Shaping a nanobody against a nuclear transport factor 2 family protein

The target is a nuclear transport factor 2 family protein from Streptosporangiales, or possibly one domain of it. The site combines helical surface, strands and neighboring loops.

Target sequence: MGVEQGTPEAVFHELMDLLWRGDTAGWAGLVAEDAVMEFPFAPPGAVRRLDGREAVLAYMAGVPELFEFGAKPETVVHQTTDPGRAVIEMGLSARVRATGAPYEQRYVVVLEVAQGRVTSYRDYWDPLVAQAAGVGA

Starting nanobody: QVQLQESGGGLVQAGGSLRLSCAASGSTDSINTMGWYRQAPGKLRELVAAILRSGKTIYADSVKGRFTISRDNAKNTVYLQMNSLKAEDTAVYYCNAIAFGAPFLGDYWGQGTQVTVSS

This is the structural model for those sequences.
């Protein structure tokens, strides 16, 4: 509410609302059929790239099953001169469901949107924080 | 540290059935999603089906209604029942497991098993 529809900021806020509700099918529905999601800082052996909406859904459907989310974070949106591209900063407070371990992570997302749908989502996060949380052990 | 072992591929006539199996070993408690991808010559690897720890399933549109993914938790094994096979289903099928170190996923793949559908 209060942002223009179809902009990177509006799309990102809707993505966060959907994820916090556990609606990962809805989340993937905002992703273009041929979109690319990337994790440039993912360590060796981790997923670094997802091609297409169905691969994105397979990935995102598991996220609420892994984490119990804390409060929805505040975001800082940096709109670029390209109206379809923004850089978003946000933090996450969560707990790993399997172990109860806390997970405190910060993200930078380079987001590209066309016609109200995500075409590119580059998700930068700190792999040392993920490793320290013991996720995947 | 997840290892995946596939079995069940082969040659089958169009309209026939085949059942793929994939057994997971190692740090299996960290696995949330298991599934199957396929790659035909000259094409990108594509999702066929996935099953989450909760039992929720995801299917590619091209296989919906013909393929069924299931999971045996006691054996850490997923199965892909493939019915009404078509020539277009010919591909190498890869088992995949996603173990969460969120937001990154630990990404594990089997060796692949060939499925060939003859007309």
């Amino acid at each position: 509410m209060g942002v223009e529809q179809g902009t990177p900021e509006a799309v990102f806020h809707e993505l966060m609302d959907l994820l916090w509700r556990g609606d990962t099918a809805g989340w993937a529905g905002l992703v273009a059929e041929d979109a690319v999601m990337e994790f440039p800082f993912a360590p060796p052996g981790a997923v670094r790239r997802l091609d297409g909406r169905e691969a994105v859904l397979a990935y995102m459907a598991g996220v609420p099953e892994l984490f119990e989310f804390g409060a929805k974070p505040e975001t800082v949106v940096h709109q670029t001169t390209d109206p379809g591209r923004a850089v978003i900063e946000m933090g996450l407070s969560a707990r790993v469901r399997a172990t109860g371990a806390p997970y405190e992570q910060r993200y930078v997302v380079v987001l590209e949107v066309a016609q109200g749908r995500v075409t590119s989502y580059r998700d930068y996060w700190d792999p040392l924080v993920a490793q320290a949380a013991g996720v995947g052990a | 540290q997840v290892q995946l072992q596939e079995s069940g591929g082969g040659l089958v006539q169009a309209g026939g059935s085949l059942r793929l199996s994939c057994a997971a070993s190692g740090s299996t408690d960290s696995i949330n999603t298991m599934g199957w991808y396929r790659q035909a010559p000259g094409k990108l690897r594509e999702l066929v089906a996935a099953i989450l720890r909760s039992g929720k399933t995801i299917y590619a549109d091209s296989v919906k209604g013909r393929f069924t993914i299931s999971r045996d938790n006691a054996k850490n094994t997923v199965y892909l029942q493939m019915n009404s096979l078509k020539a277009e289903d010919t591909a190498v099928y890869y088992c995949n497991a996603i173990a969460f170190g969120a937001p990154f996923l630990g990404d594990y793949w089997g060796q692949g098993t060939q499925v060939t559908v003859s007309s």

Numbering runs sequentially along each chain, without an antibody scheme. On the target, the site includes a loop around P43 to R48, a helical stretch from E54 to L66, a patch around V96 to T99, and another helix around A130 to G134.

All structures and effects on binding described here are computer predictions, not laboratory measurements. Each candidate carries mutations in the binder and is compared with the baseline, the best design so far. The starting nanobody has no reliable placement on the target, so its contacts are unknown.

The first candidate combines N32L in CDR1 with F104W and D107S in CDR3. Together they are predicted to diminish binding, and are dropped. The placement stays uncertain, leaving no contacts to explain why.

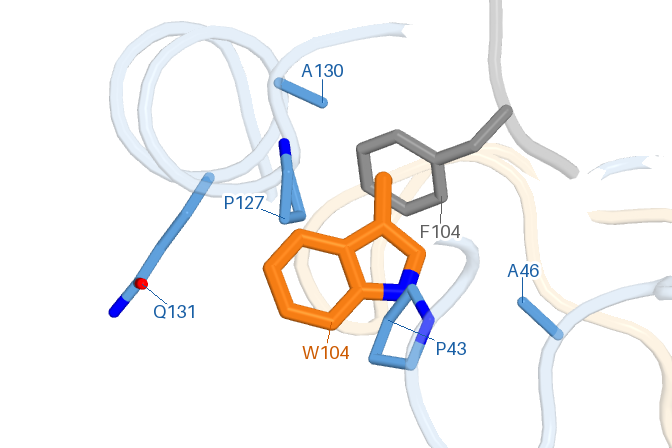
F104W near target P43, A46 and A130, with the old binder overlaid on the new pose; old side chains are gray, new ones orange and target residues blue. Only one of the repeated predictions is pictured each time, with dashes for its possible hydrogen bonds; a bond that most other predictions lack is treated as absent in the text.

Next come L52F in CDR2 and G101N and F104G in CDR3, all at positions without known partners. This set is predicted to destabilize the complex and is discarded. Again no dependable interface emerges.

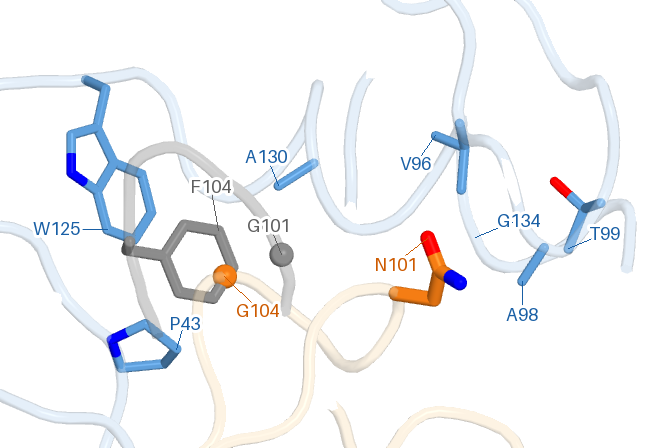
F104G and G101N near target P43, V96 and W125, with the old binder overlaid on the new pose.

R53E reverses a charge in CDR2, while P103R replaces a rigid CDR3 proline with a long, positive side chain. The pair is predicted to diminish binding. With the position on the target still unresolved, the cause is unknown, and the baseline stands.

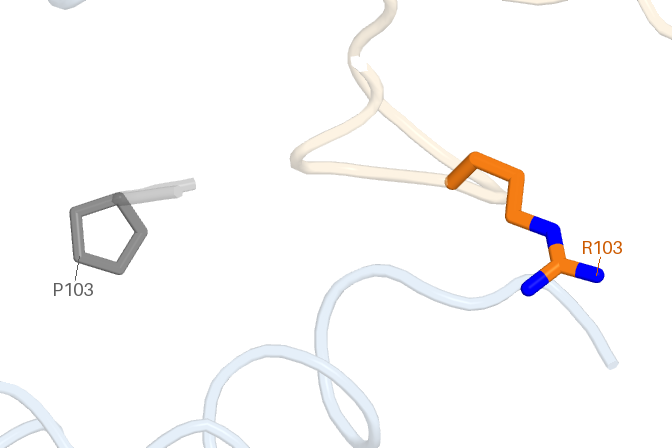
P103R, with the old binder overlaid on the new pose and no target residue close enough to draw.

Another candidate changes each CDR, through S27V, L52R and G101L, again with no established contacts to lose. It is predicted to destabilize the complex and is set aside. It too finds no convincing place on the target.

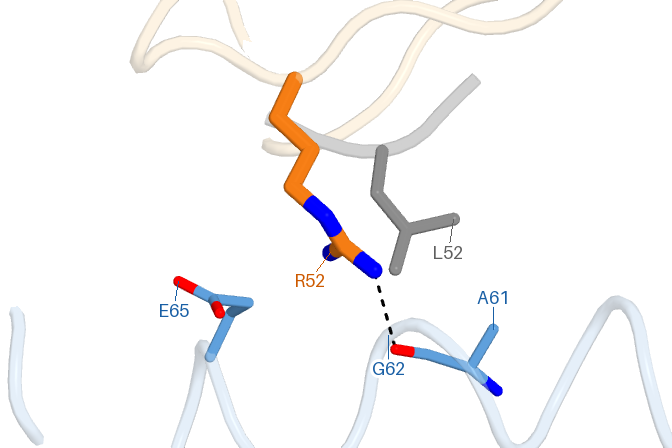
L52R beside target A61, G62 and E65.

F100L and P103A trim two CDR3 residues whose partners are unknown. They are predicted to boost binding greatly, and become the baseline. A defined interface appears: binder L100 rests against target G62, E65 and L66, and binder A103 against target F67, Y103 and A130. Leucine may fit the helix better than a ring, and removing proline may free the loop's backbone, but the two effects cannot be separated.

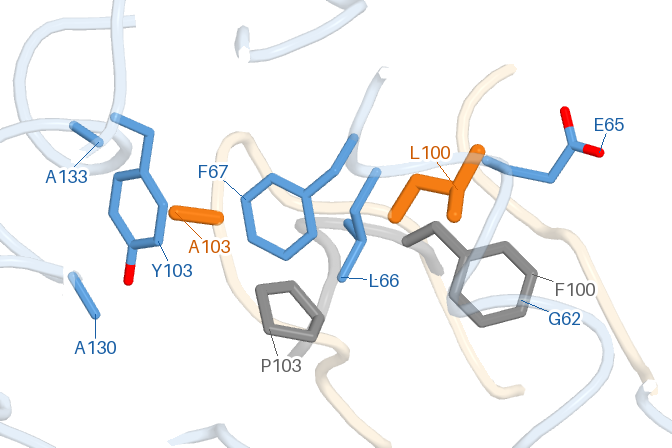
P103A and F100L among target E65, L66, F67 and Y103, with the old binder overlaid on the new pose.

The next mutations are T33Y, A102F and F104M. In the baseline, binder T33 hydrogen-bonds to the backbone of target A58, A102 grazes target L66, V96, A133 and G134, and F104 lies against target P43 and A46. The combination is predicted to destabilize the complex severely and is rejected. The placement becomes uncertain again. Tyrosine may be too large to reproduce the threonine's hydrogen bond, though either other mutation could contribute.

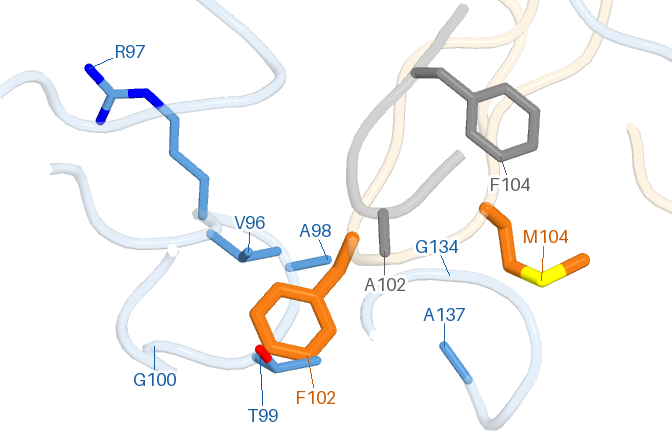
A102F and F104M near target V96, T99 and G134, with the variant overlaid on the earlier design's pose.

A102Y and F104Y revisit those CDR3 positions, joined by D107E. Binder D107 touches target V47 and shares a backbone hydrogen bond with target G45. This candidate is predicted to stabilize the complex and becomes the baseline. Binder Y102 spreads across target V96, A98, T99, A133, G134 and A137, while Y104 adds target W125 and A130 to its former partners. E107 keeps the aspartate's contacts. The extra surface covered by the tyrosines plausibly explains the gain, although neither is tested alone.

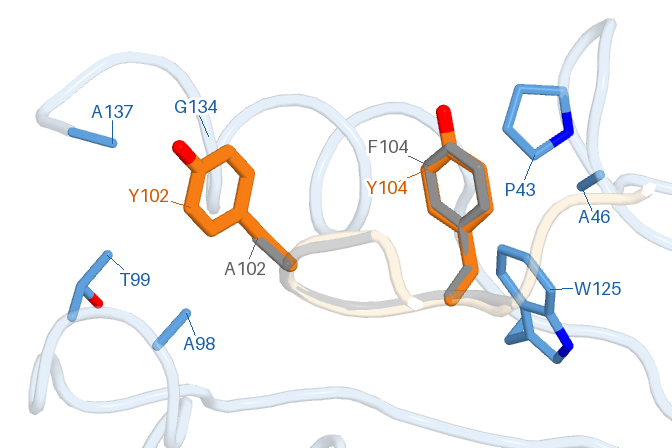
A102Y and F104Y with target P43, A46, T99, W125 and G134.

Y102N replaces that broad ring with a small amide. It comes with L105F, at a leucine that nestles against target Y59, G62 and L66 and forms a backbone hydrogen bond with target V47. The pair is predicted to diminish binding sharply and is dropped. Binder N102 hydrogen-bonds to the backbone of target A133 and G134 but loses A98, T99 and A137. Binder F105 adds target V63, while binder I98 shifts from target A58 to V47. The new bonds apparently cannot repay the lost coverage, the shift, or both.

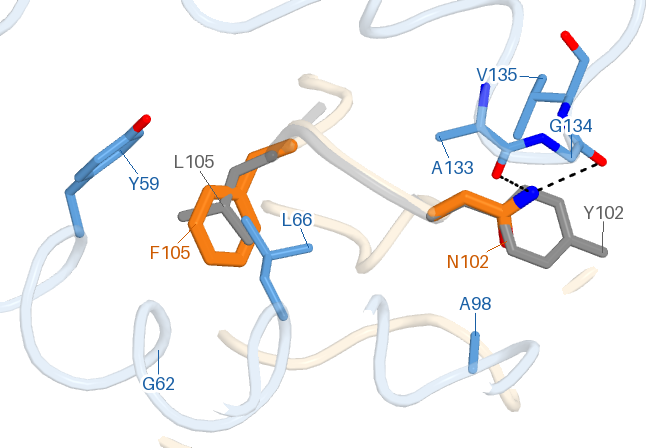
Y102N and L105F with target Y59, L66, A133 and G134.

Now consider T33E, L100A and Y104K. They replace the threonine bonded to target A58, the leucine on target G62, E65 and L66, and the tyrosine on target P43, A46, W125 and A130. The set is predicted to destabilize the complex greatly, so the baseline stays. No trustworthy placement remains. Shortening the leucine and putting a charge on a largely nonpolar patch are both plausible costs, as is losing the threonine.

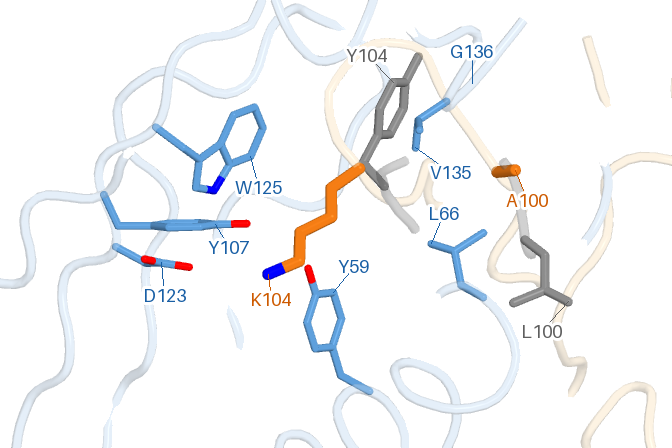
Y104K and L100A near target Y59, L66 and W125.

K56E, G101S and G106A alter residues at the margins. Binder K56 only brushes target A25, G101 brushes target L66, and G106 skims target G45, A46 and V47. These mutations are predicted to boost binding and are carried forward. Binder E56 has no lasting partner, S101 and A106 keep the same light contacts, and binder Y102 and Y104 lose target V96 and W125, respectively. The contacts do not explain the gain. Replacing flexible glycines may steady CDR3, but that is an inference.

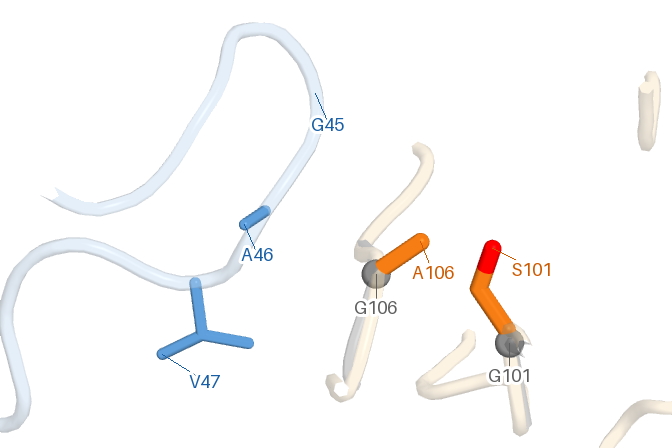
G106A and G101S, with target G45, A46 and V47.

Y104V and L105H change the tyrosine on target P43, A46 and A130 and the leucine on target Y59, G62 and L66. The candidate is predicted to diminish binding and is not kept. Binder V104 touches target P43 and W125. Binder H105 keeps the backbone bond to target V47 and hydrogen-bonds to target Y59. However, binder T33 and I98 both leave target A58, with I98 moving to V47. Gaining polar bonds locally may come at the price of the fit nearby.

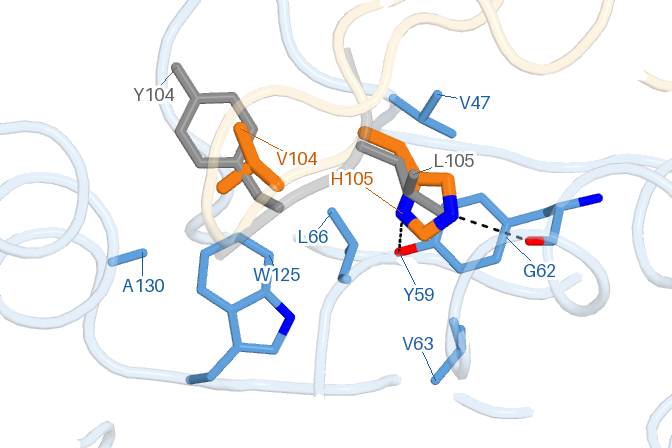
L105H and Y104V with target V47, Y59, L66 and W125.

T33W and L105Y put large rings in place of the threonine bonded to target A58 and the leucine against the same helix. They are predicted to destabilize the complex drastically and are discarded. The binder's position is no longer dependable, perhaps because one or both rings crowd the helix.

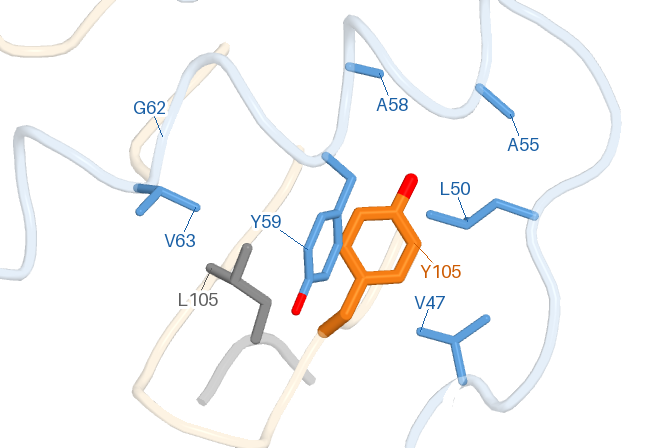
L105Y near target V47, A58, Y59 and G62.

N32Q lengthens a residue that lightly touches target A61, G62 and E65. Alongside it, Y104S shrinks the ring on target P43, A46 and A130, and L105V shortens the leucine on target Y59, G62 and L66. A large drop in binding is predicted, and the baseline holds. The interface loses its definition, probably because the smaller CDR3 side chains leave too little nonpolar contact.

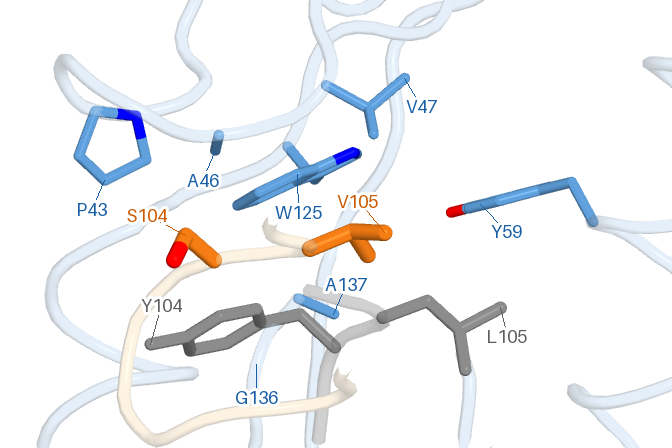
L105V and Y104S near target P43, A46, V47 and Y59.

L100F, Y102W and L105I keep each residue's chemical character broadly intact but change its shape. Binder L100 currently meets target E65 and L66, Y102 covers target A98, T99, A133, G134 and A137, and L105 holds its helix contacts. The trio is predicted to diminish binding greatly and is rejected. Binder F100 trades target L66 for G62, W102 reaches only target G134 and V135, and I105 loses target G62. Binder T33 and I98 also lose target A58, and binder A103 loses target F67. Shape seems to matter here as well as hydrophobicity.

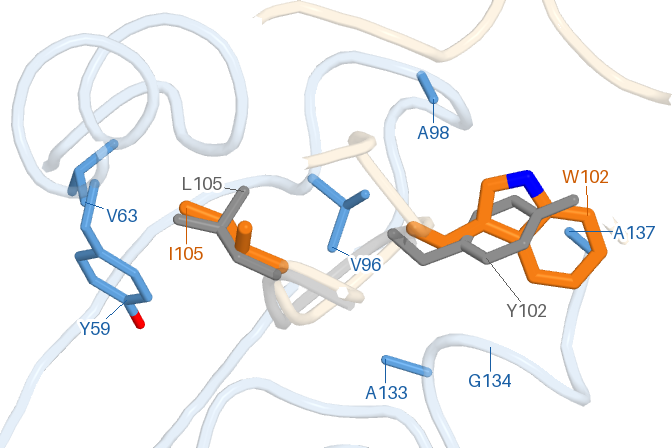
Y102W and L105I with target Y59, V63, A98 and G134.

Y59R changes a CDR2 tyrosine that just reaches target E54. It accompanies Y102Q and L105F, at the ring spanning target A98 to A137's patch and the leucine beside target G62. This candidate is predicted to destabilize the complex and is dropped. Binder R59 still only grazes target E54, despite their opposite charges. Binder Q102 touches target T99 and G134, hydrogen-bonding to the G134 backbone. Binder F105 again adds target V63, and binder Y104 regains target W125, but binder T33 and I98 lose target A58. Binder I98 moves to target V47, as with phenylalanine or histidine at 105 before, suggesting that a ring there disturbs the fit.

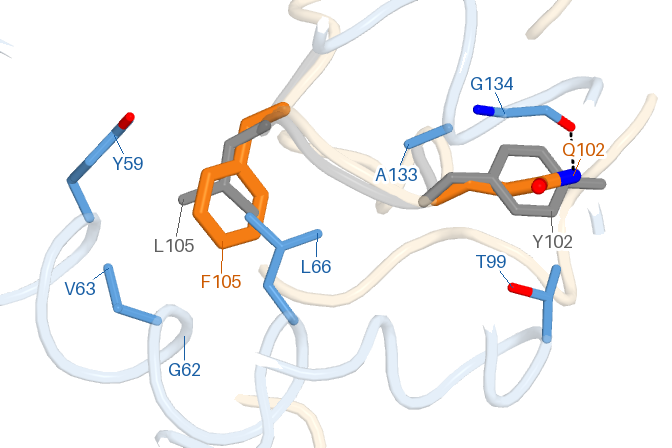
L105F and Y102Q with target Y59, V63, T99 and G134.

The best design overall carries K56E, F100L, G101S, A102Y, P103A, F104Y, G106A and D107E. It is predicted to bind far better than the start, with a confidently modelled interface.

Final nanobody: QVQLQESGGGLVQAGGSLRLSCAASGSTDSINTMGWYRQAPGKLRELVAAILRSGETIYADSVKGRFTISRDNAKNTVYLQMNSLKAEDTAVYYCNAIALSYAYLAEYWGQGTQVTVSS

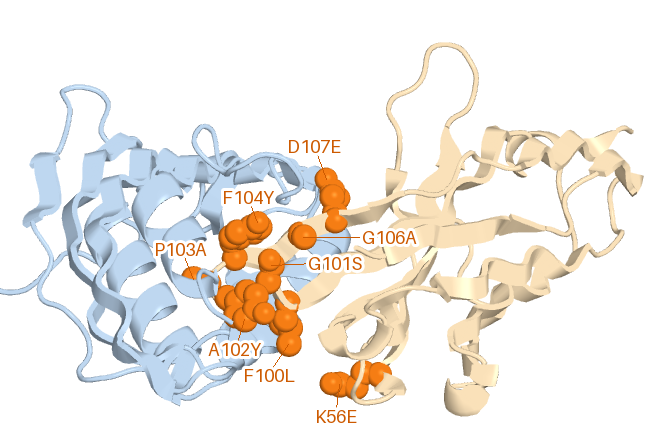
The whole final complex, with the target pale blue, the binder pale orange and side chains that differ from the start as orange spheres.

The predictions favor a binder whose CDR3 lays well-fitted side chains on mostly nonpolar target surface. They favor leucine at 100 against target E65 and L66, and a small alanine at 103 against target F67, Y103 and A130. Tyrosines suit both 102, bridging target A98 and T99 to A133, G134 and A137, and 104, over target P43, A46 and A130. Leucine at 105 fits target Y59, G62 and L66, while the backbones of binder 105 and 107 bond to target V47 and G45.

A small threonine at binder 33 bonds to target A58, with binder L47, L52, I58 and I98 supporting it along that helix. Binder D61 sits near the like charges of target E33 and E54, a possible liability left untested. Since mutations always come in groups, single-position preferences remain inferences. The predictions disfavor bulk at 33, rings or branching next to the backbone at 105, small or charged residues at 104, and trading the tyrosine's broad contact at 102 for hydrogen bonds.